Q: The target is a HicB-like antitoxin domain-containing protein from Burkholderiales, and the binder is a minibinder of 79 residues. What does the site look like, given these two sequences?
Target: MFFGESTIMLSYPVNLELDTNNTYLVTFPDLPEAISVGDDEDEALLNALDALETVIEAFFDKKREVPMPSKPNKGQHMVTLPALVVTKVLLQNEMLRQGVRKSELARRLNVHMPQVDRLLDPRHSSKLEAIEAAFVSLGKRLKISVA
Starting binder: MIKKKASNEIYREVIRALVYLDQYIKENRSPPAIALVAKFRKKFRDAVRSGDVEDLIKLRKELKEYLKKFGLDEFIDDD

The two are predicted to dock like this:
Amino acid sequence: MFFGESTIMLSYPVNLELDTNNTYLVTFPDLPEAISVGDDEDEALLNALDALETVIEAFFDKKREVPMPSKPNKGQHMVTLPALVVTKVLLQNEMLRQGVRKSELARRLNVHMPQVDRLLDPRHSSKLEAIEAAFVSLGKRLKISVA
Amino acid sequence: MIKKKASNEIYREVIRALVYLDQYIKENRSPPAIALVAKFRKKFRDAVRSGDVEDLIKLRKELKEYLKKFGLDEFIDDD
């Protein structure tokens, strides 16, 4: 799943900064609400993924489009969303573009609202078939490639 | 950094509150509201850098008070 000319999925550039207390601070230029720290780079980046998913969750709650990542500058690290979360970001953004609310999606899919809520929960492990059906109901096809 | 793992939910609550406040700004574009969001983003960065969960707890309380002022109090939570 790709945007633009890159084979990288939704990978957000981050600034990784070693603080004077020997901890690493992570900030997201595209999502200033997401900030994390860790005792080493791996921990800081793992916590950054959690922060990113929390911001995405809040964006879904407020029916706000999740911005696509900017291109990385020299020296930036990347935080990559799991593929399943990417499909949910794309689904949310497409629903917003078409003005399709959760209740209308539930009607198109002939499912109850809790099933739609789970599709749009970035932390829920939805089946790919359910996500594909949601895109088809929006007149879209999910295309997947491997780099 | 055990204290940070134990405070993950408070940390996430602060992130959610900041997103909600920023959305209010986008819908009600006023210079005082823009300045307020910038102030809270700086406070969040400082609280995260300090590593002291008490700073996050204080920030969460302050954010909840402002969310209440703007009619967004469905996200307000007592300790």
């Amino acid at each position: 799943m790709f945007f633009g000319e890159s084979t990288i999925m939704l990978s957000y550039p981050v600034n990784l900064e070693l603080d004077t207390n020997n901890t690493y601070l992570v900030t997201f230029p595209d999502l200033p609400e997401a900030i994390s720290v860790g005792d080493d780079e791996d921990e800081a980046l793992l916590n950054a993924l959690d922060a990113l998913e929390t911001v995405i969750e809040a964006f879904f709650d407020k029916k706000r489009e999740v911005p696509m990542p900017s291109k990385p500058n020299k020296g930036q690290h990347m935080v990559t969303l799991p593929a399943l979360v990417v499909t949910k970001v794309l689904l949310q953004n497409e629903m917003l573009r078409q003005g399709v609310r959760k209740s209308e999606l539930a009607r198109r899919l002939n499912v109850h609202m809790p099933q739609v809520d789970r599709l749009l929960d970035p932390r829920h492990s939805s089946k790919l078939e359910a996500i594909e059906a949601a895109f088809v109901s929006l007149g879209k096809r999910l295309k997947i490639s491997v780099a | 950094m055990i204290k940070k793992k134990a405070s993950n939910e408070i940390y996430r609550e602060v992130i959610r509150a900041l997103v909600y406040l920023d959305q209010y700004i986008k819908e009600n574009r006023s210079p005082p509201a823009i300045a307020l969001v910038a102030k809270f983003r700086k406070k969040f960065r400082d609280a995260v850098r300090s590593g002291d969960v008490e700073d996050l707890i204080k920030l969460r309380k302050e954010l909840k008070e402002y969310l209440k002022k703007f009619g967004l109090d469905e996200f307000i939570d007592d300790d």

A: The site combines a target helix, running from about E43 to K62, with strand residues such as L25, I35, S36 and V37. Its middle is nonpolar (I35, V37, A51, V55, A58, F59), while acidic residues (E17, D19, E33, D50, E57, D61) and basic ones (K62, R64) surround it. Two binder helices cover this surface. In helix 1, I15 and V19 sit against the nonpolar part, R12 pairs with D50 and R16 pairs with E57. In helix 2, F44 and V48 meet I35, and R49 pairs with E17 and D19. All of this is computed, not measured: the structures are models, and each effect on binding is a structure prediction model's judgement of the interface.

Q: The first step takes the starting design as its template and makes K4→L, near the beginning of helix 1. What happens?

A: This substitution is predicted to be neutral, so the template stays as it is. K4 has no steady target contact in the template, while L4 rests against the target's N47. Elsewhere, the binder's Y11 loses its packing against I35. A leucine beside a polar asparagine probably gains little, which would fit the flat result.

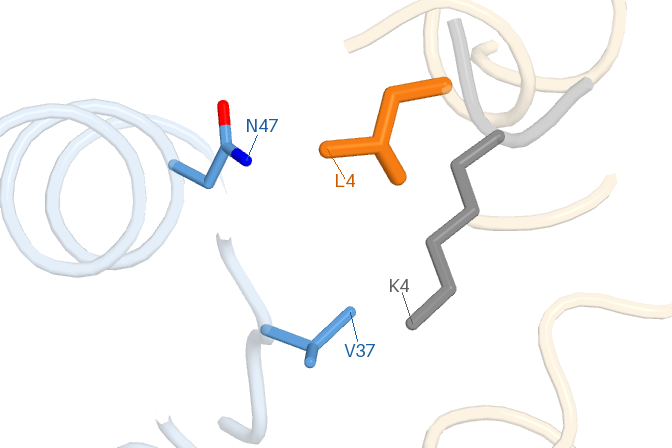
K4→L with the target's V37 and N47; the old side chain is gray, the new one orange and the target's residues blue. Each close-up shows one of several predicted models, with close polar atoms joined by dashes; a bond that most other predictions lack is treated as absent in the text.

Q: The next step makes two substitutions in helix 2: A35→P, a few residues after the P31-P32 pair, and V48→L, further along. How does the pair do?

A: The pair is a better predicted binder, and both substitutions enter the template. V48 packs against the target's I35, S36 and V37; L48 keeps I35 and V37 but drops S36. Position 35 has no steady target contact before or after. Leucine's larger nonpolar side chain plausibly suits the I35 and V37 surface, but the two changes arrive together, so neither can be given the credit.

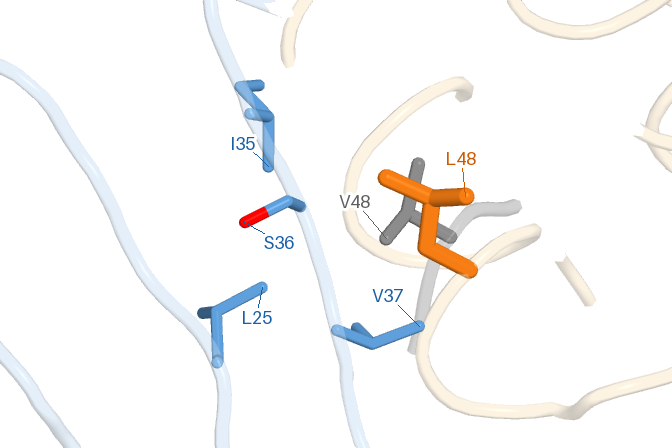
V48→L with the target's L25, I35, S36 and V37.

Q: R45→H comes next, also in helix 2. Does it help?

A: No, the modelled interface deteriorates, and R45 is kept. In the template R45 packs against the target's I35; H45 packs against L25 instead. Histidine is shorter and usually carries less positive charge, which may matter with the acidic D19 nearby, although no salt bridge from R45 is modelled here.

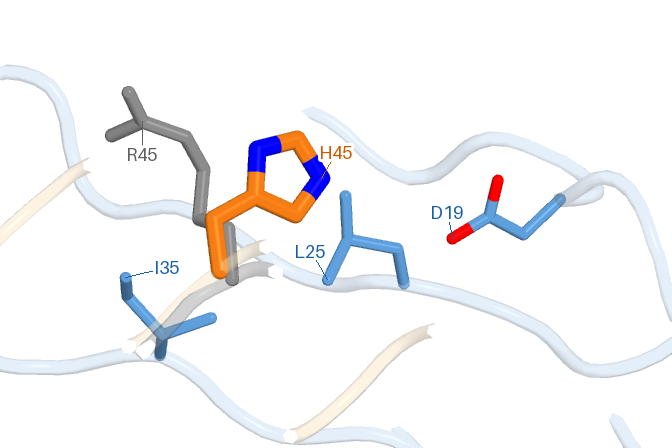
R45→H with the target's D19, L25 and I35.

Q: Back in helix 1, the next step is R16→N. What does the model make of it?

A: It ranks lower than the template and is not carried forward. R16 forms a salt bridge with the target's E57. N16 cannot, because asparagine is uncharged, and it only grazes T54 and A58. The binder's V19 also loses its contact with V55. The lost charge pair is the likeliest reason for the decline.

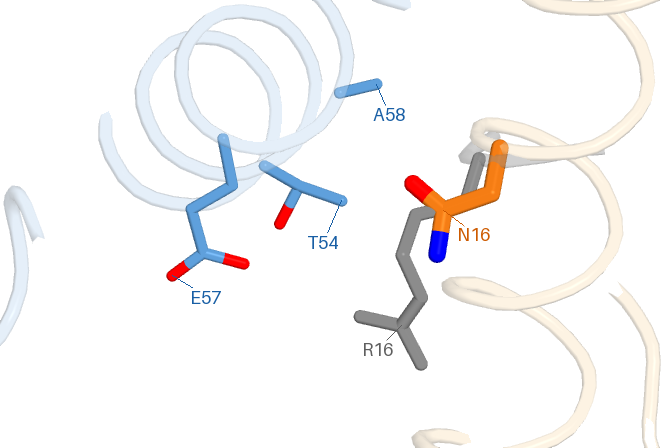
R16→N with the target's T54, E57 and A58.

Q: What about L18→F, two residues further along helix 1?

A: This is a poorer predicted binder, so L18 stays. Both side chains pack against the target's E33, and the contacts at this position give no clear reason for the drop. R41 gains a hydrogen bond to the backbone of P32, while R45 loses its packing against I35. Phenylalanine's extra bulk may fit less well here, but that is only a possibility.

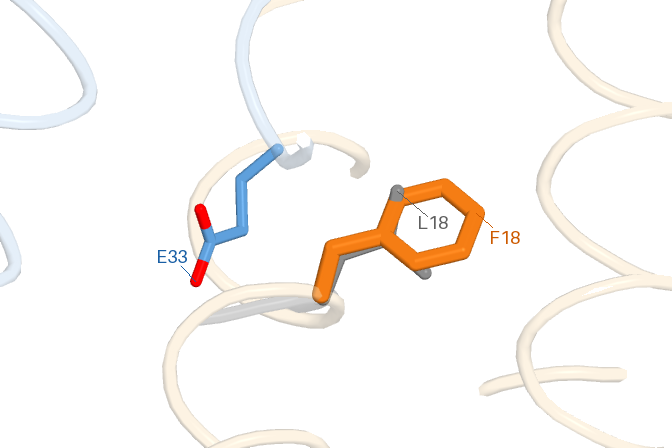
L18→F with the target's E33.

Q: The next step pairs L48→Y in helix 2 with L72→N in the loop near the binder's C-terminal end. What is the result?

A: The modelled interface is much worse, and neither substitution is kept. Y48 still packs against the target's I35 and V37 and even adds S36, so the contact list does not explain the fall. Position 72 has no steady target contact with either residue. Tyrosine is bulkier and more polar than leucine, which may suit this nonpolar patch badly, but the pair leaves the blame unassigned.

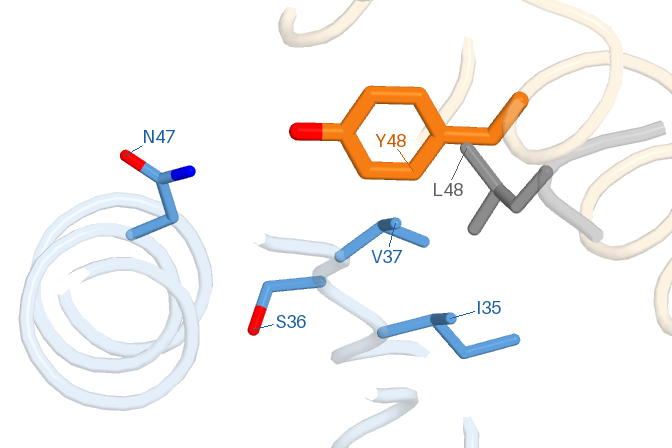
L48→Y with the target's I35, S36, V37 and N47.

Q: And L48→F, made alone?

A: It ranks far lower than the template, and L48 remains. Leucine packs against the target's I35 and V37, whereas the model does not settle on a reliable placement for F48, so its contacts cannot be read. With only this position changed, the large loss belongs to the substitution itself. A rigid aromatic ring may simply be too big for the space that leucine fills.

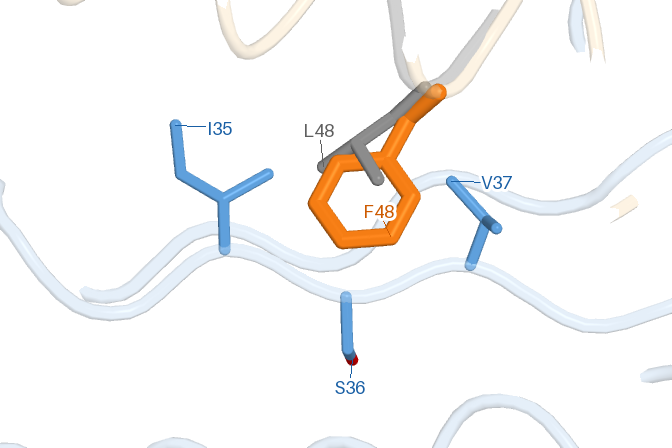
L48→F with the target's I35, S36 and V37.

Q: Position 16 comes up again, this time as R16→K. Where does that land?

A: It is a better predicted binder, and K16 joins the template. Arginine's salt bridge with the target's E57 is preserved by lysine, which also packs along T54, E57 and A58. One contact elsewhere disappears: the hydrogen bond from R49's backbone to N21. Keeping the positive charge while gaining contact from lysine's long carbon chain is a reasonable explanation, and it agrees with the decline seen for uncharged asparagine.

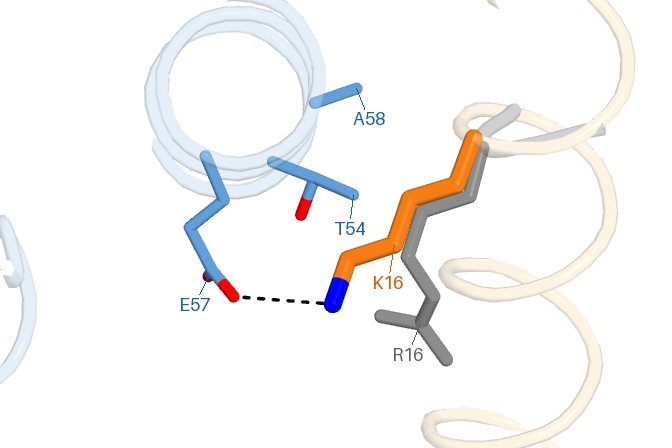
R16→K with the target's T54, E57 and A58.

Q: Further along helix 1, the next step is Q23→F. How does it fare?

A: It ranks higher, so F23 is carried forward. Q23 packs only against the target's K62, while F23 reaches F59, K62 and R64. The hydrogen bond from R49's backbone to N21 also returns. An aromatic ring can stack on another ring and on the long side chains of lysine and arginine, which probably accounts for the gain.

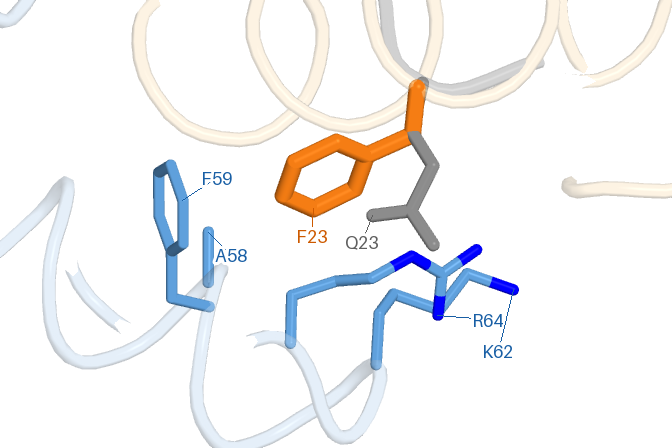
Q23→F with the target's A58, F59, K62 and R64.

Q: Now two helix 1 substitutions together: Y11→R and F23→H. What does the prediction say?

A: The pair is predicted to be neutral, and the template keeps Y11 and F23. Y11's side chain hydrogen-bonds to the backbone of the target's I35 and packs on I35 and A51. R11 trades that for packing on N47 and a salt bridge with D50. H23 holds only K62, losing F59 and R64, and the binder's E27 loses its salt bridge with R64. The new charge pair may offset the losses, but the step cannot separate the two effects.

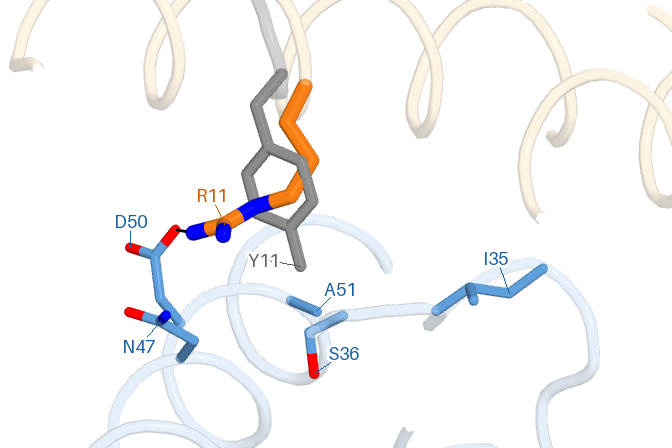
Y11→R with the target's I35, S36, N47, D50 and A51.

Q: The next step makes Y11→F in helix 1 and E74→W in the C-terminal loop. Any change?

A: There is no real change in the predicted ranking, and neither substitution is adopted. F11 loses tyrosine's hydrogen bond to the backbone of I35, along with the packing there, but it keeps A51 and touches S36. W74 packs against the target's D61, where E74 has no steady contact. In exchange, F75 loses K62 and K16 loses A58. Gains and losses may roughly cancel.

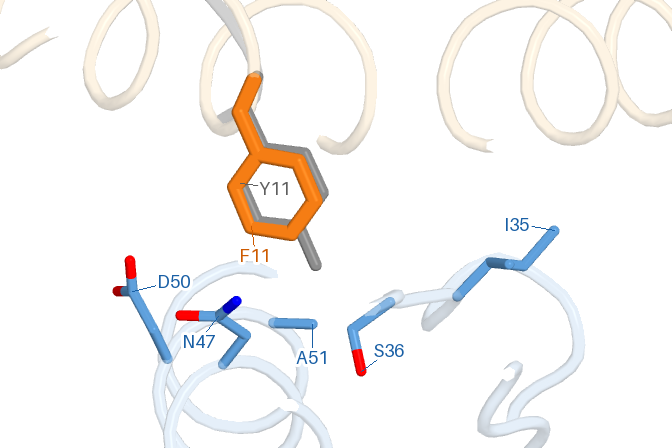
Y11→F with the target's I35, S36, N47, D50 and A51.

Q: Two helix 2 positions change together next: R45→E and L48→K. What follows?

A: The pair is predicted to be strongly deleterious, and the template is unchanged. R45 packs on the target's L25 and E45 on I35, while K48 still packs on I35 and V37 as leucine does. The contacts therefore hide the problem, but the chemistry suggests one: E45 puts negative charge near the acidic E17 and D19, and K48 puts a charge against a nonpolar patch. Which matters more is not resolved.

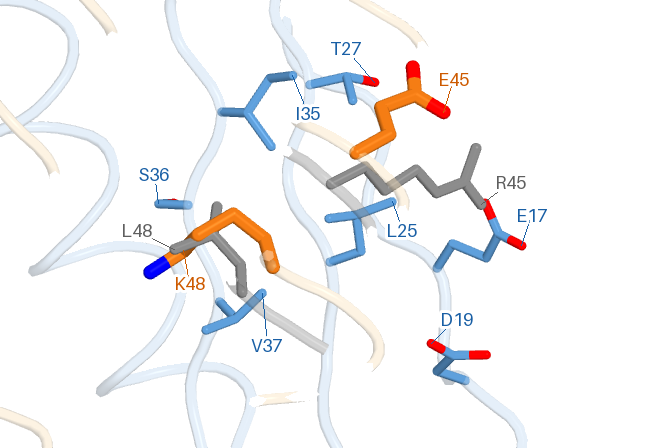
R45→E and L48→K with the target's E17, D19, L25, T27, I35, S36 and V37.

Q: What does R41→M, in helix 2, do?

A: It leaves the predicted ranking about where it was, so R41 stays. In the template R41 packs on the target's P32 and has no modelled salt bridge. M41 moves to E33 and I35. Methionine's flexible nonpolar chain probably replaces one modest packing contact with another.

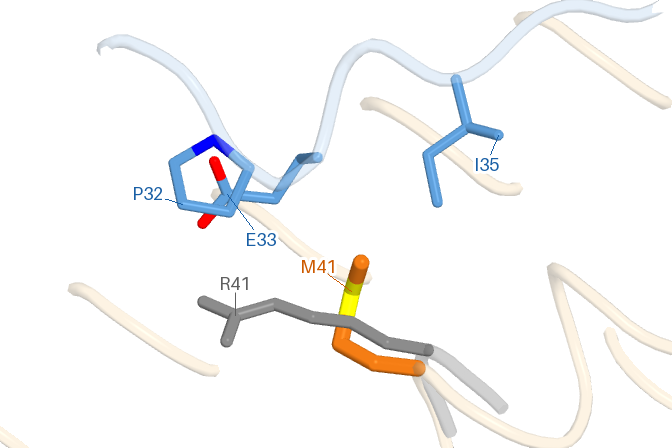
R41→M with the target's P32, E33 and I35.

Q: The next step combines Y11→Q in helix 1 with F75→L in the C-terminal loop. How do they rank?

A: They rank level with the template, which keeps Y11 and F75. Q11 has no steady target contact, so tyrosine's hydrogen bond to I35's backbone and its packing on I35 and A51 are gone. L75 likewise loses D61 and K62. The contacts do not explain why so much can vanish at no predicted cost; perhaps these contacts contribute little.

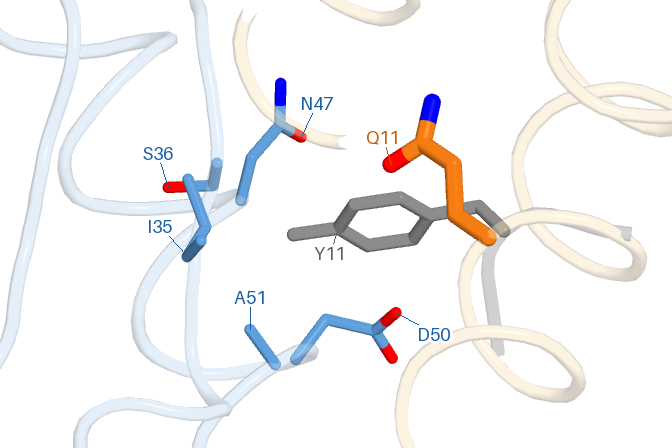
Y11→Q with the target's I35, S36, N47, D50 and A51.

Q: Then come N8→F, early in helix 1, and L72→F in the C-terminal loop. What is their effect?

A: Together they are predicted to be neutral and are not carried forward. N8 makes only slight contact with the target's D50, and F8 makes equally slight contact with N47 and D50. L72 grazes K62, while F72 has no steady contact. Y11 also loses its packing on A51. The surroundings at position 8 are polar, so a large nonpolar ring probably finds little to hold.

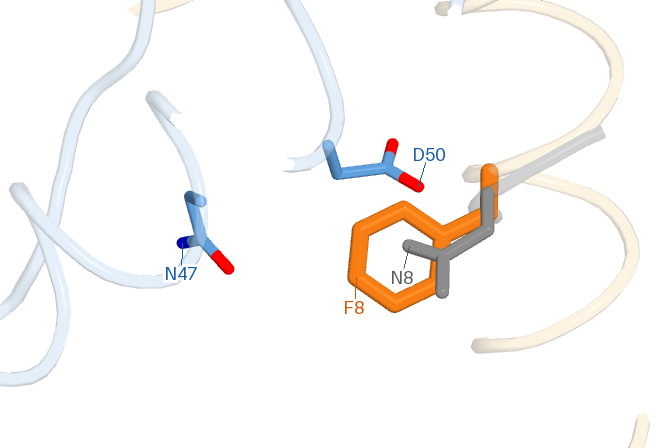
N8→F with the target's N47 and D50.

Q: What about I2→E, in the loop before helix 1?

A: The modelled interface neither improves nor deteriorates appreciably, and I2 remains. Neither residue has a steady target contact, so even a switch from nonpolar to negatively charged would be expected to matter little.

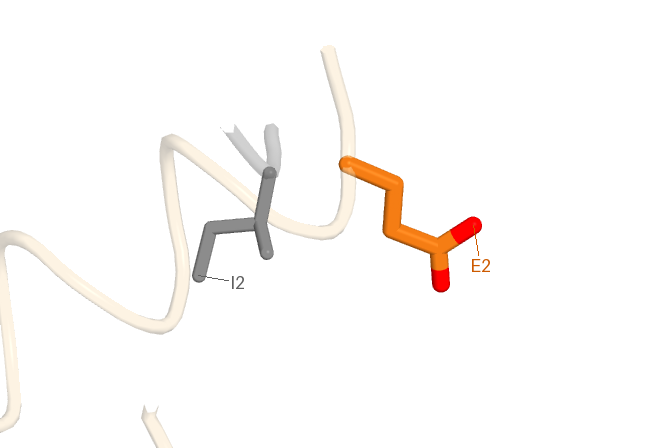
I2→E, with the old binder laid onto the new pose and no target residue close enough to be drawn.

Q: And F40→L, in helix 2?

A: This too is predicted to be neutral, so the template holds. Neither F40 nor L40 steadily touches the target. Both are nonpolar, which probably makes the exchange a mild one within the binder.

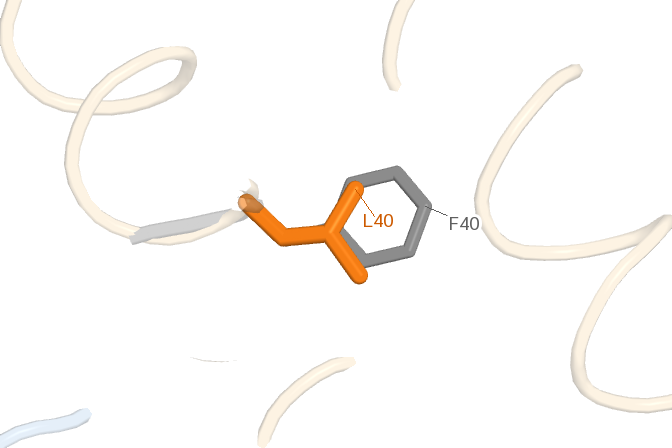
F40→L, with no target residue close enough to be drawn.

Q: The next step makes L18→P in helix 1 and F44→L in helix 2. What does the model predict?

A: A much poorer binder, and neither substitution is kept. L18's packing on the target's E33 and F44's packing on I35 both disappear. I15, also in helix 1, loses A51 and V55. Proline tends to disrupt a helix when placed within it, which could explain the damage around I15, but the separate cost of F44→L cannot be isolated.

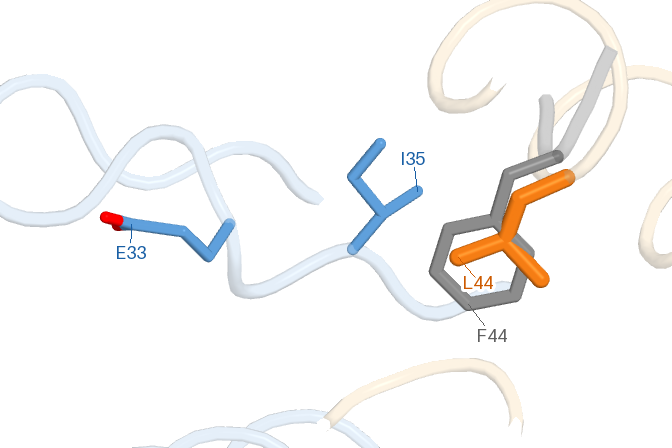
F44→L with the target's E33 and I35.

Q: F75→Y, in the C-terminal loop, is next. Does the added hydroxyl change anything?

A: Not noticeably; the prediction is neutral and F75 stays. F75 packs on the target's D61 and K62, and Y75 keeps only K62. The two aromatic side chains are similar in size, which may be why the ranking barely moves.

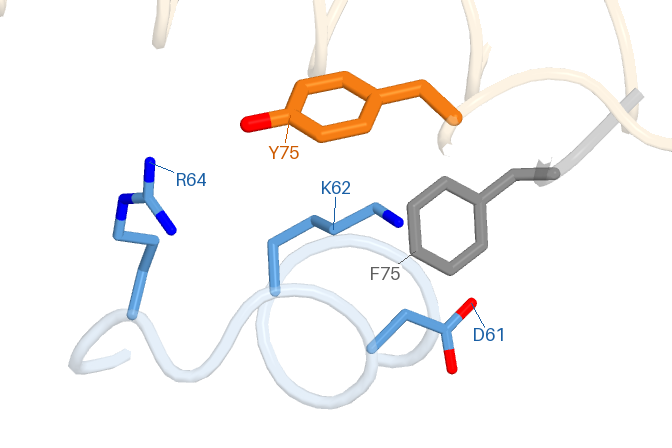
F75→Y with the target's D61, K62 and R64.

Q: Which design stands as the best, and how does it compare with the start?

A: The best is the template after Q23→F. It carries four substitutions, R16→K, Q23→F, A35→P and V48→L, and is a far better predicted binder than the starting design.
Best design: MIKKKASNEIYREVIKALVYLDFYIKENRSPPAIPLVAKFRKKFRDALRSGDVEDLIKLRKELKEYLKKFGLDEFIDDD

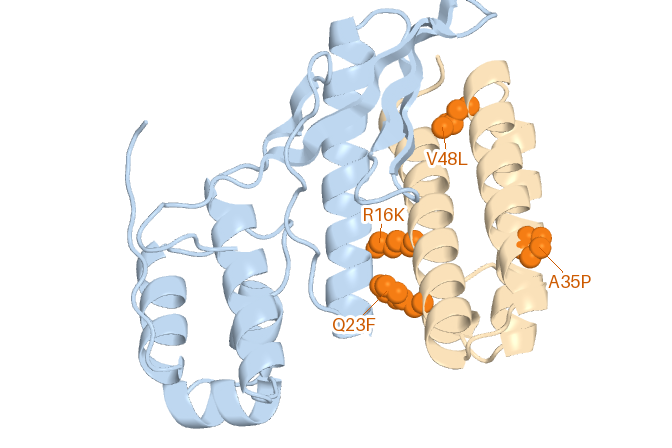
The whole complex of the best design, with the target in pale blue, the binder in pale orange and the side chains that differ from the start as orange spheres.

Q: What, then, does this target want from a binder?

A: The predictions favor a nonpolar core with matched charges around it. Position 48, facing I35 and V37, favors leucine: phenylalanine alone is strongly disfavored, and the steps with tyrosine or lysine also fall sharply, though each includes a second change. Leucine's own gain over valine came alongside A35→P, so it remains shared.

Position 16 wants a positive charge for E57, with lysine ranked above arginine and asparagine below both. Position 23 favors phenylalanine over glutamine, against F59, K62 and R64; histidine there was tried only beside Y11→R, with no net change. Position 45 favors arginine over histidine, and glutamate looks risky near E17 and D19, though it was tested only with L48→K.

At position 18, leucine is preferred to phenylalanine, and proline within helix 1 is best avoided, even if its cost was never isolated. I15, V19, R12 and R49 also hold modelled contacts with the nonpolar surface or with acidic residues, but no step replaces them, so their importance is an expectation.

Other positions look more forgiving. Y11 was changed only in pairs, all neutral, and R41→M and F75→Y are neutral alone. Where a residue has no steady target contact, as at positions 2 and 40, the tested swaps bring no predicted gain. The better prospects are places where a side chain can add nonpolar or aromatic contact without giving up a charge pair.